# Side-chain swaps in a nanobody against methylated-DNA–[protein]-cysteine S-methyltransferase

An arginine in a loop near the end of the target chain stood out at the binding site, where it met both a backbone group and an acidic side chain of the starting nanobody. The target was methylated-DNA–[protein]-cysteine S-methyltransferase, a DNA repair protein. None of these nanobodies was made or assayed, and all structures and outcomes were computed.

Target sequence: MNFYQTVYALARQIPRGRVATYGQLALLAGSPRASRVVGGAMRRCPAGAGVPCHRVVGREGRLAPEGTFGPLDEQRLLLEAEGIEITPDRRVDLQKYRWDGTLKTE

Starting nanobody: DVQLVESGGGLVQPGGSLRLSCAASGFISSLSAMGWFRQAPGKEREFIGAIVWKAGKKFYAVSEKGRFTISRDNSKNTLYLQMNSLRPEDTAVYYCAATRGGDYGYEYFNYWGQGTLVTVSS

Folding the sequences together gives this model.
């Protein structure tokens, strides 16, 4: 399983209503310095594969740029539909919404 | 500041077990997490697992399948790594690490020990 596939599998484990950072996924994938590569994987998220890439945010909860998931600020809309509050400067409060990193055993 | 000192490394045969220790000293009351990393010759440092200080929750890299267990003795400010069923591929320098990144910043480790060498060879 290549690094992108590992990151997408980790992203699938982020519960609805929670977020993870690029660095958190890099760490859980075993490669703590690979957060930029995780960011690349999120920008290339496969459509229709059921990977909740919108639940992955940058440092300090910063959402990806508006064009990343489509022309309508889709990341914000999807997170808000899950009940996640987004600040005017496009951040998620990680103290409130960060996934605890618990991996499902099966 | 924080000082981390690893111990317990050495030579072990395949299939064997080792327990590594990491003694933490200095200003440790605000640490948010402590964890273990390793670096094999010629490879990048990789994450093994960590304990989040406030919650006591343990996290392991997705590749870890239960051979390694992290624990902590709060009374001694010591982090442990129990390694079982060791294989030659586990040969590496093992590092203890810690962070003050708050409840949500545990993925960024700022404090590092010197490392302890584990060699798995017949």
């Amino acid at each position: 399983m290549n690094f992108y596939q590992t990151v997408y599998a980790l992203a699938r484990q982020i519960p609805r209503g929670r977020v993870a950072t690029y660095g958190q996924l890099a760490l859980l994938a075993g490669s703590p310095r690979a957060s930029r590569v995780v960011g690349g994987a999120m920008r290339r998220c496969p459509a229709g594969a059921g990977v909740p890439c919108h639940r992955v945010v940058g440092r300090e909860g910063r959402l990806a740029p508006e064009g990343t998931f489509g022309p309508l600020d889709e990341q914000r809309l999807l997170l808000e539909a899950e009940g996640i509050e987004i600040t005017p400067d496009r951040r998620v409060d990680l103290q409130k919404y960060r996934w605890d990193g618990t991996l499902k055993t099966e | 500041d924080v000082q981390l000192v690893e111990s317990g490394g050495g030579l072990v045969q395949p299939g064997g077990s080792l327990r590594l220790s990491c003694a933490a000293s200095g200003f440790i009351s605000s640490l948010s997490a402590m964890g273990w990393f390793r670096q094999a010759p010629g490879k990048e440092r990789e994450f093994i697992g960590a304990i989040v200080w406030k919650a006591g929750k343990k996290f392991y890299a997705v590749s870890e399948k239960g051979r390694f267990t992290i624990s902590r003795d709060n009374s001694k400010n010591t982090l442990y790594l129990q390694m079982n069923s060791l294989r030659p591929e586990d040969t590496a320098v093992y590092y203890c690490a810690a962070t003050r990144g708050g409840d949500y910043g545990y993925e960024y480790f700022n404090y590092w020990g010197q490392g302890t060498l584990v060699t798995v060879s017949s």

Residues were numbered sequentially along each chain, without an antibody numbering scheme. The arginine, target Arg98, met Tyr104 and Glu107 of the binder's third complementarity-determining region (CDR3). Target Leu27 lay against binder Phe37, Phe47, Tyr106 and Phe109, while Lys57 in CDR2 formed a salt bridge with target Asp100. Each variant was built from and compared with the best design so far, called the parent.

## CDR3 beside target Leu94 and Arg59

Swapping binder glycine 102 to serine raised computed binding. The glycine had made no steady contact, whereas Ser102 rested against target Leu94 and hydrogen bonded to Arg98 through its backbone. Neighbouring binder Asp103 gained hydrogen bonds to target Thr21, although binder Phe47 and Lys57 lost theirs to target Gly30 and Thr102, respectively. Serine is less flexible than glycine and may have steadied the loop. This variant became the parent.

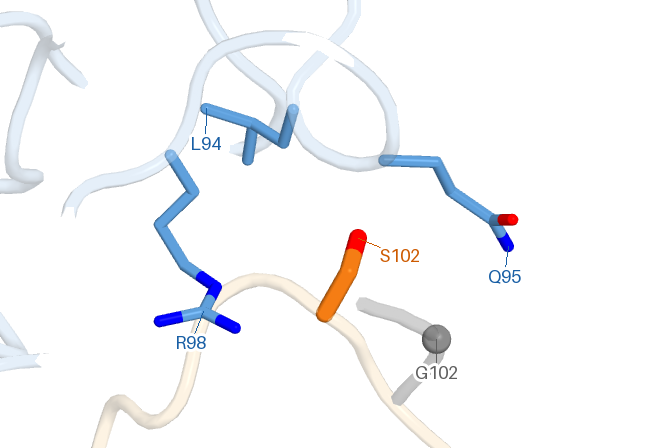
Binder glycine 102 to serine near target Leu94, Gln95 and Arg98, with the old binder overlaid on the new pose (old residue gray, new orange, target blue). Dashes in these pictures mark polar contacts in a single prediction; the text counts only contacts that most of the models share.

With binder tyrosine 108 changed to tryptophan, the design ranked far lower. Tyr108 had hydrogen bonded to target Arg59, which the tryptophan only grazed. The larger ring probably could not place a polar group where the tyrosine hydroxyl had been.

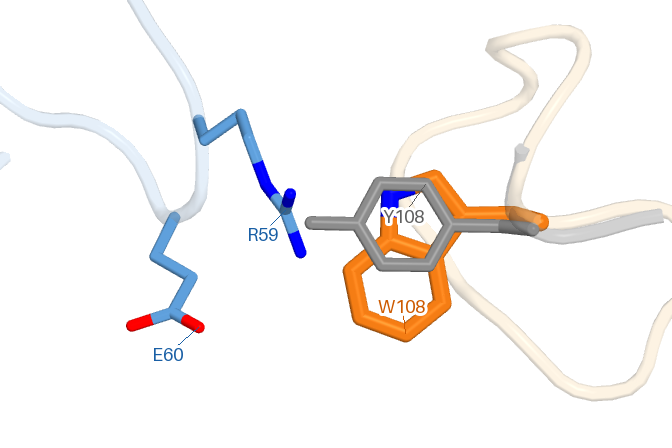
Binder tyrosine 108 to tryptophan, beside target Arg59 and Glu60.

## CDR3 along the target segment from Gly23 to Arg33

Computed binding went down on swapping binder tyrosine 106 to valine. In the parent, the tyrosine lay against target Pro32 and Arg33 and hydrogen bonded to the latter. Valine kept only the proline contact, apparently being too short to reach the arginine.

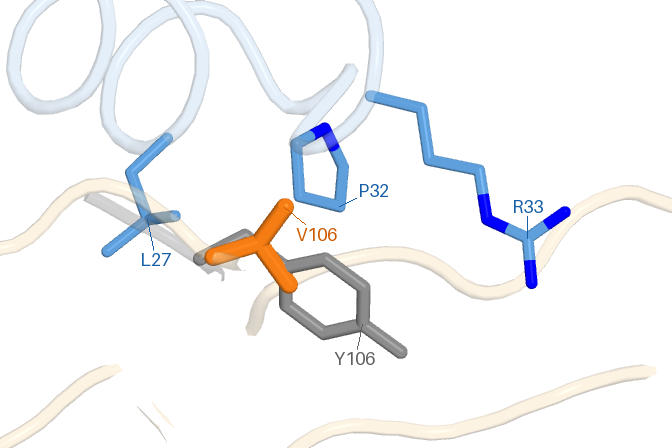
Binder tyrosine 106 to valine, with target Leu27, Pro32 and Arg33.

The swap of binder glycine 105 to isoleucine ranked lower. Isoleucine pressed against target Gly23 and Gln24, helix residues that the glycine had scarcely reached. However, binder Asp103 lost its hydrogen bonds to target Thr21, and binder Val62 lost contact with target Ala29. The branched side chain may have gained its packing by displacing more useful interactions.

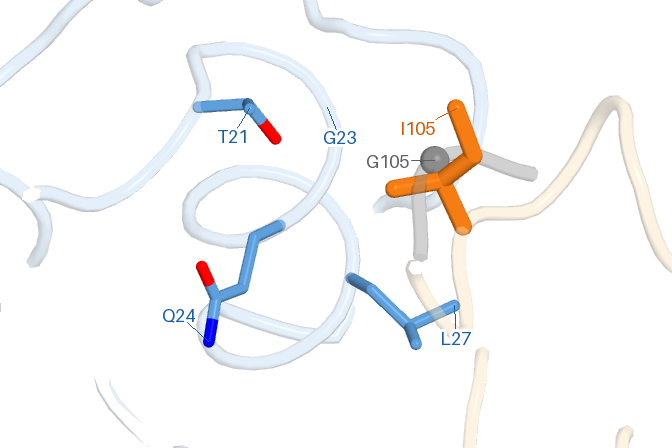
Binder glycine 105 to isoleucine, near target Thr21, Gly23, Gln24 and Leu27.

## CDR3 facing the target's arginines

A variant combining binder serine 102 to aspartate with tyrosine 108 to valine ranked below the parent. Asp102 kept the serine's contacts, reached target Gln95 and added a salt bridge to Arg98, but Val108 gave up the hydrogen bond to target Arg59. Binder Asp103 also lost a hydrogen bond to target Thr21, and binder Phe37 parted from target Pro32. The new salt bridge evidently did not outweigh the losses, though neither swap was examined alone.

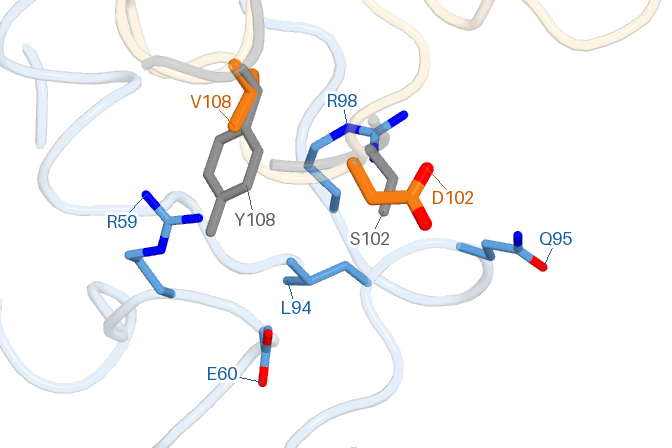
Binder serine 102 to aspartate and tyrosine 108 to valine, with target Arg59, Glu60, Leu94, Gln95 and Arg98.

Changing binder tyrosine 104 to tryptophan together with phenylalanine 109 to lysine sent computed binding sharply down. In the parent, Tyr104 had packed against and hydrogen bonded to target Arg98, and Phe109 had touched target Leu27. The variant could not be placed reliably on the target. A charge beside the leucine and extra bulk beside the arginine were both plausible causes.

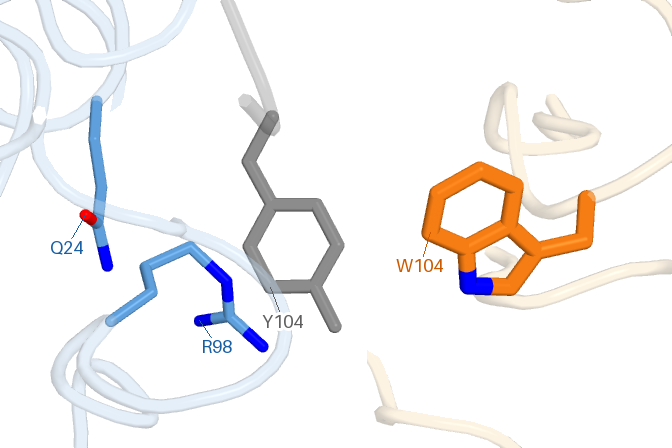
Binder tyrosine 104 to tryptophan, overlaid on the parent's pose near target Gln24 and Arg98.

The variant taking binder tyrosine 106 to glutamate ranked far lower. An acid might have been expected to pair with target Arg33, yet no dependable binding pose emerged. Losing the ring that had covered target Pro32 and Arg33 probably cost more than charge attraction could return.

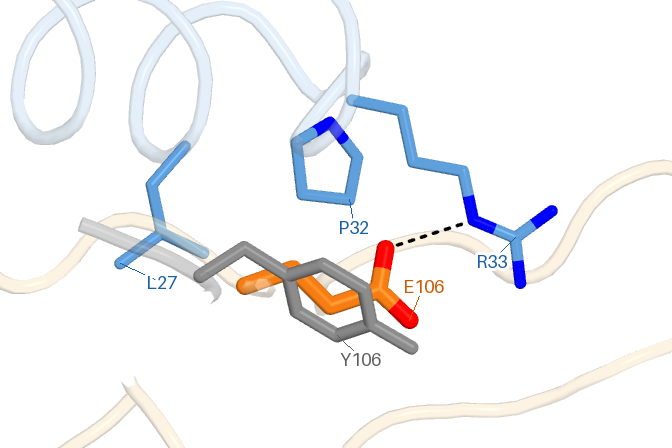
Binder tyrosine 106 to glutamate, beside target Leu27, Pro32 and Arg33.

Swapping binder tyrosine 106 to arginine lowered computed binding steeply and left the pose uncertain. Repulsion from target Arg33 could have contributed, but could not explain the glutamate result. Since both charges fared worse than valine, the surface around target Pro32 seemed to prefer a largely nonpolar partner, with the aromatic ring best among those tried.

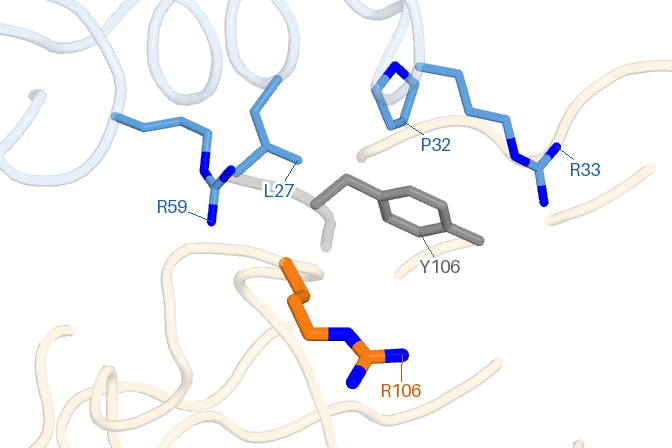
Binder tyrosine 106 to arginine, overlaid on the parent's pose with target Leu27, Pro32, Arg33 and Arg59.

## CDR3 around target Thr21

Binder aspartate 103 to glycine, paired with phenylalanine 109 to glutamine, ranked far below the parent. Asp103 had hydrogen bonded to target Thr21 through both backbone and side chain, bonded to the backbone of target Glu60 and touched Leu94. The variant removed that side chain along with the ring against target Leu27, and gave no trustworthy complex. The cost could not be divided between the swaps.

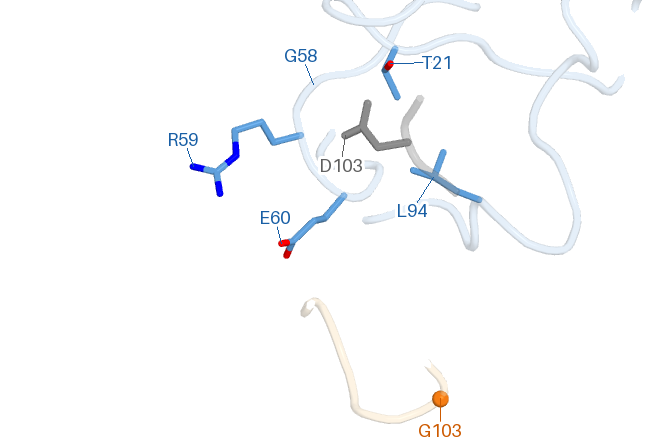
Binder aspartate 103 to glycine, overlaid on the parent's pose near target Thr21, Glu60 and Leu94.

On its own, binder aspartate 103 to serine caused a large fall in computed binding. With no reliable pose, the new contacts could not be read. Serine can hydrogen bond, but it is shorter and uncharged, and probably could not bridge target Thr21 and the Glu60 backbone as the carboxylate had.

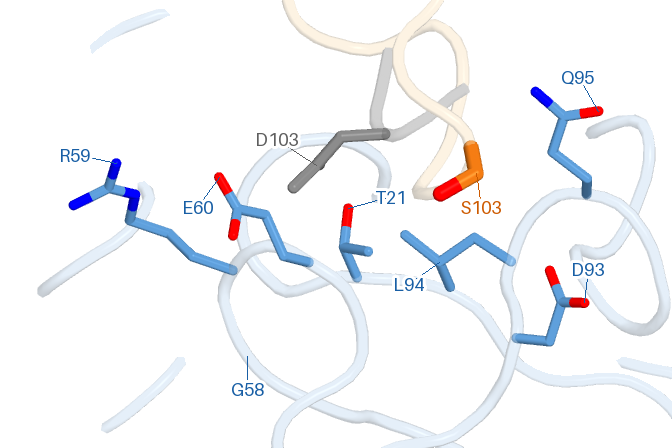
Binder aspartate 103 to serine, overlaid on the parent's pose among target residues including Thr21, Glu60 and Leu94.

Swapping binder lysine 57 to histidine and aspartate 103 to histidine gave a much lower rank. The swaps replaced both the salt-bridge partner of target Asp100 and the carboxylate at target Thr21, and the nanobody had no well-defined position. Given the serine result, losing Asp103 may have been enough, leaving the effect at position 57 unresolved.

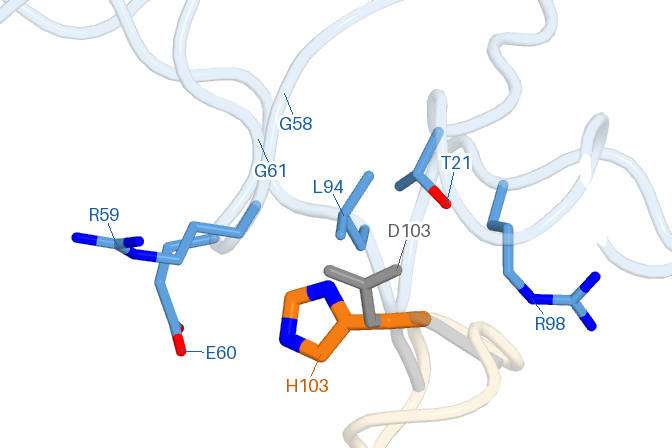
Binder aspartate 103 to histidine, with target residues including Thr21, Glu60, Leu94 and Arg98.

Binder glycine 105 to histidine left computed binding about level, and the parent was retained. Where glycine had made only glancing contact, histidine lay against target Tyr22, Gly23 and Arg59 and hydrogen bonded to the Gly23 backbone. Binder Asp103 lost its side-chain bond to target Thr21, and binder Val62 left target Ala29, so gains and losses may have cancelled. Unlike isoleucine, histidine spared the bond from the Asp103 backbone.

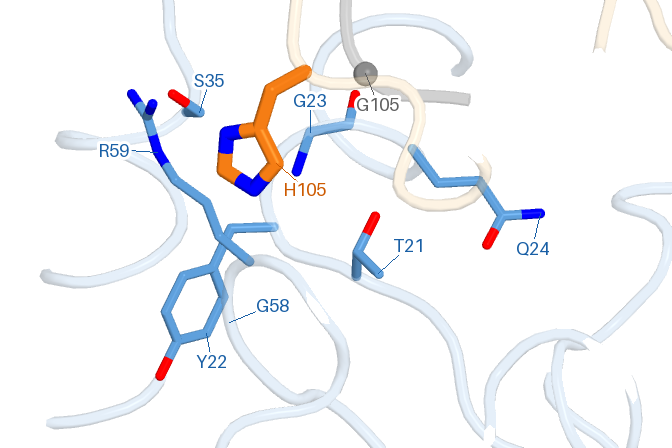
Binder glycine 105 to histidine, near target residues including Tyr22, Gly23, Gln24 and Arg59.

## CDR3 and CDR2 along the target loop from Arg98 to Thr102

The swap of binder tyrosine 104 to phenylalanine ranked higher and was carried forward. The ring gave up its hydrogen bond to target Arg98 but stayed against that residue and also met target Gln24. Elsewhere, the backbone of binder Lys58 gained a hydrogen bond to target Thr102, while binder Phe37 lost contact with target Pro32. Ring packing appeared to matter more here than the hydroxyl.

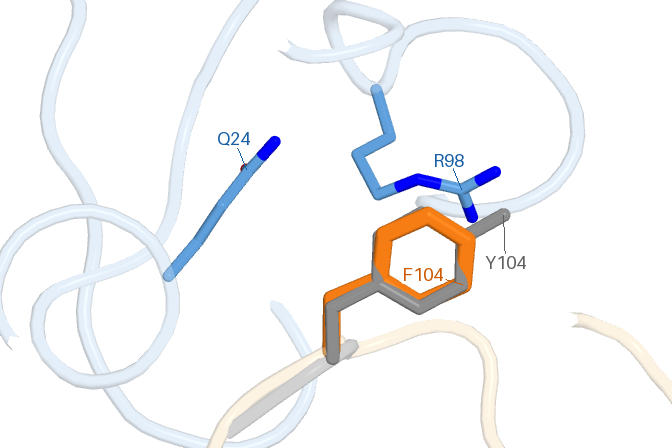
Binder tyrosine 104 to phenylalanine, with target Gln24 and Arg98.

Changing binder phenylalanine 104 to tryptophan brought computed binding down. The larger ring stayed on target Arg98 but traded Gln24 for Asp100, and binder Asp103 lost its backbone bond to target Thr21, suggesting that the bulk shifted the loop. This variant still had a defined pose. The earlier tryptophan variant differed only in carrying Lys109, which implicated that lysine in its loss of a pose.

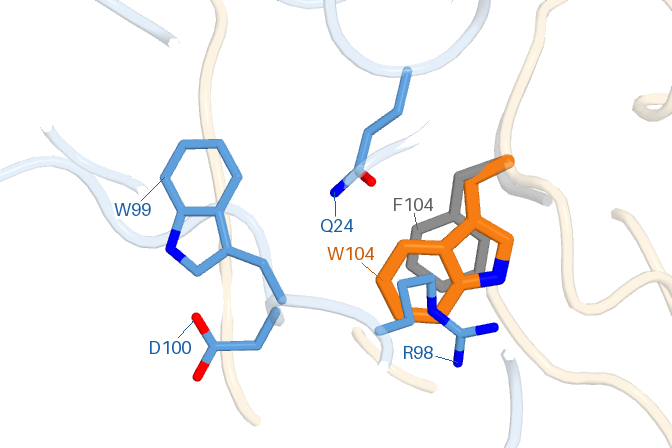
Binder phenylalanine 104 to tryptophan, beside target Gln24, Arg98, Trp99 and Asp100.

With binder lysine 58 swapped to proline in CDR2 and glycine 101 to serine in CDR3, computed binding went up, and the variant became the parent. The contacts did not explain the gain: Pro58 only brushed target Thr102, losing the lysine's backbone hydrogen bond, and binder position 101 had no steady contact before or after. Both swaps could have stiffened their loops, but neither could be credited alone.

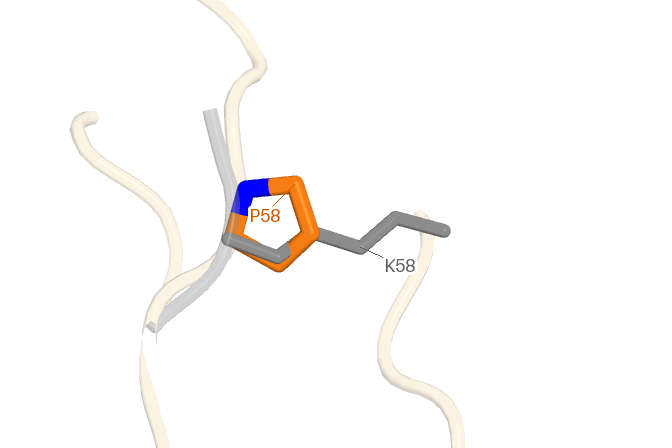
Binder lysine 58 to proline, with no target residue near enough to be drawn.

Returning binder phenylalanine 104 to tyrosine made little difference to the rank, so phenylalanine stayed. Tyrosine kept the packing against target Gln24 and Arg98 and restored the hydrogen bond to the arginine. The hydroxyl therefore seemed harmless in itself, and phenylalanine's earlier advantage may have depended on the surrounding loops.

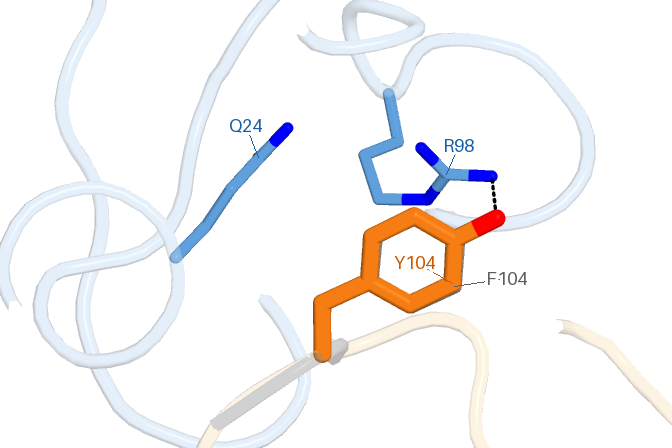
Binder phenylalanine 104 to tyrosine, with target Gln24 and Arg98.

## The interface as a whole

The best design carried lysine 58 to proline, glycine 101 to serine, glycine 102 to serine and tyrosine 104 to phenylalanine. It ranked far higher than the starting nanobody, and its interface was predicted with confidence.

Final nanobody: DVQLVESGGGLVQPGGSLRLSCAASGFISSLSAMGWFRQAPGKEREFIGAIVWKAGKPFYAVSEKGRFTISRDNSKNTLYLQMNSLRPEDTAVYYCAATRSSDFGYEYFNYWGQGTLVTVSS

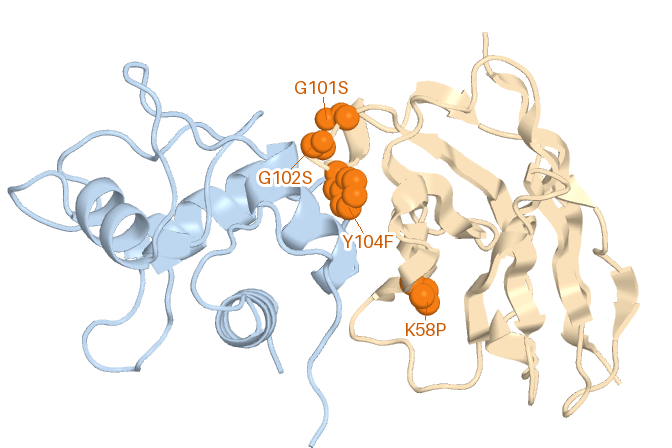
The final complex, with the target pale blue, the binder pale orange and side chains that differ from the start as orange spheres.

The predictions favored a CDR3 with well-placed polar groups: Asp103 bridging target Thr21 and Glu60, Tyr108 hydrogen bonding to target Arg59 and Glu60, and Ser102 beside target Leu94 and Arg98. They also favored aromatic packing, with phenylalanine or tyrosine at binder position 104 against target Gln24 and Arg98, and Tyr106 across target Pro32 and Arg33. Binder Phe37, Phe47 and Phe109 supplied nonpolar cover for target Leu27, binder Phe59 and Val62 met target Leu28, and binder Lys57 paired with target Asp100, though none of these was swapped alone.

The predictions disfavored replacing binder Asp103 or Tyr108, shortening the side chain at 106, placing a charge at 106 or 109, and putting tryptophan at 104 or isoleucine at 105. Added contacts brought no computed gain when they came at the expense of the hydrogen bonds to target Thr21.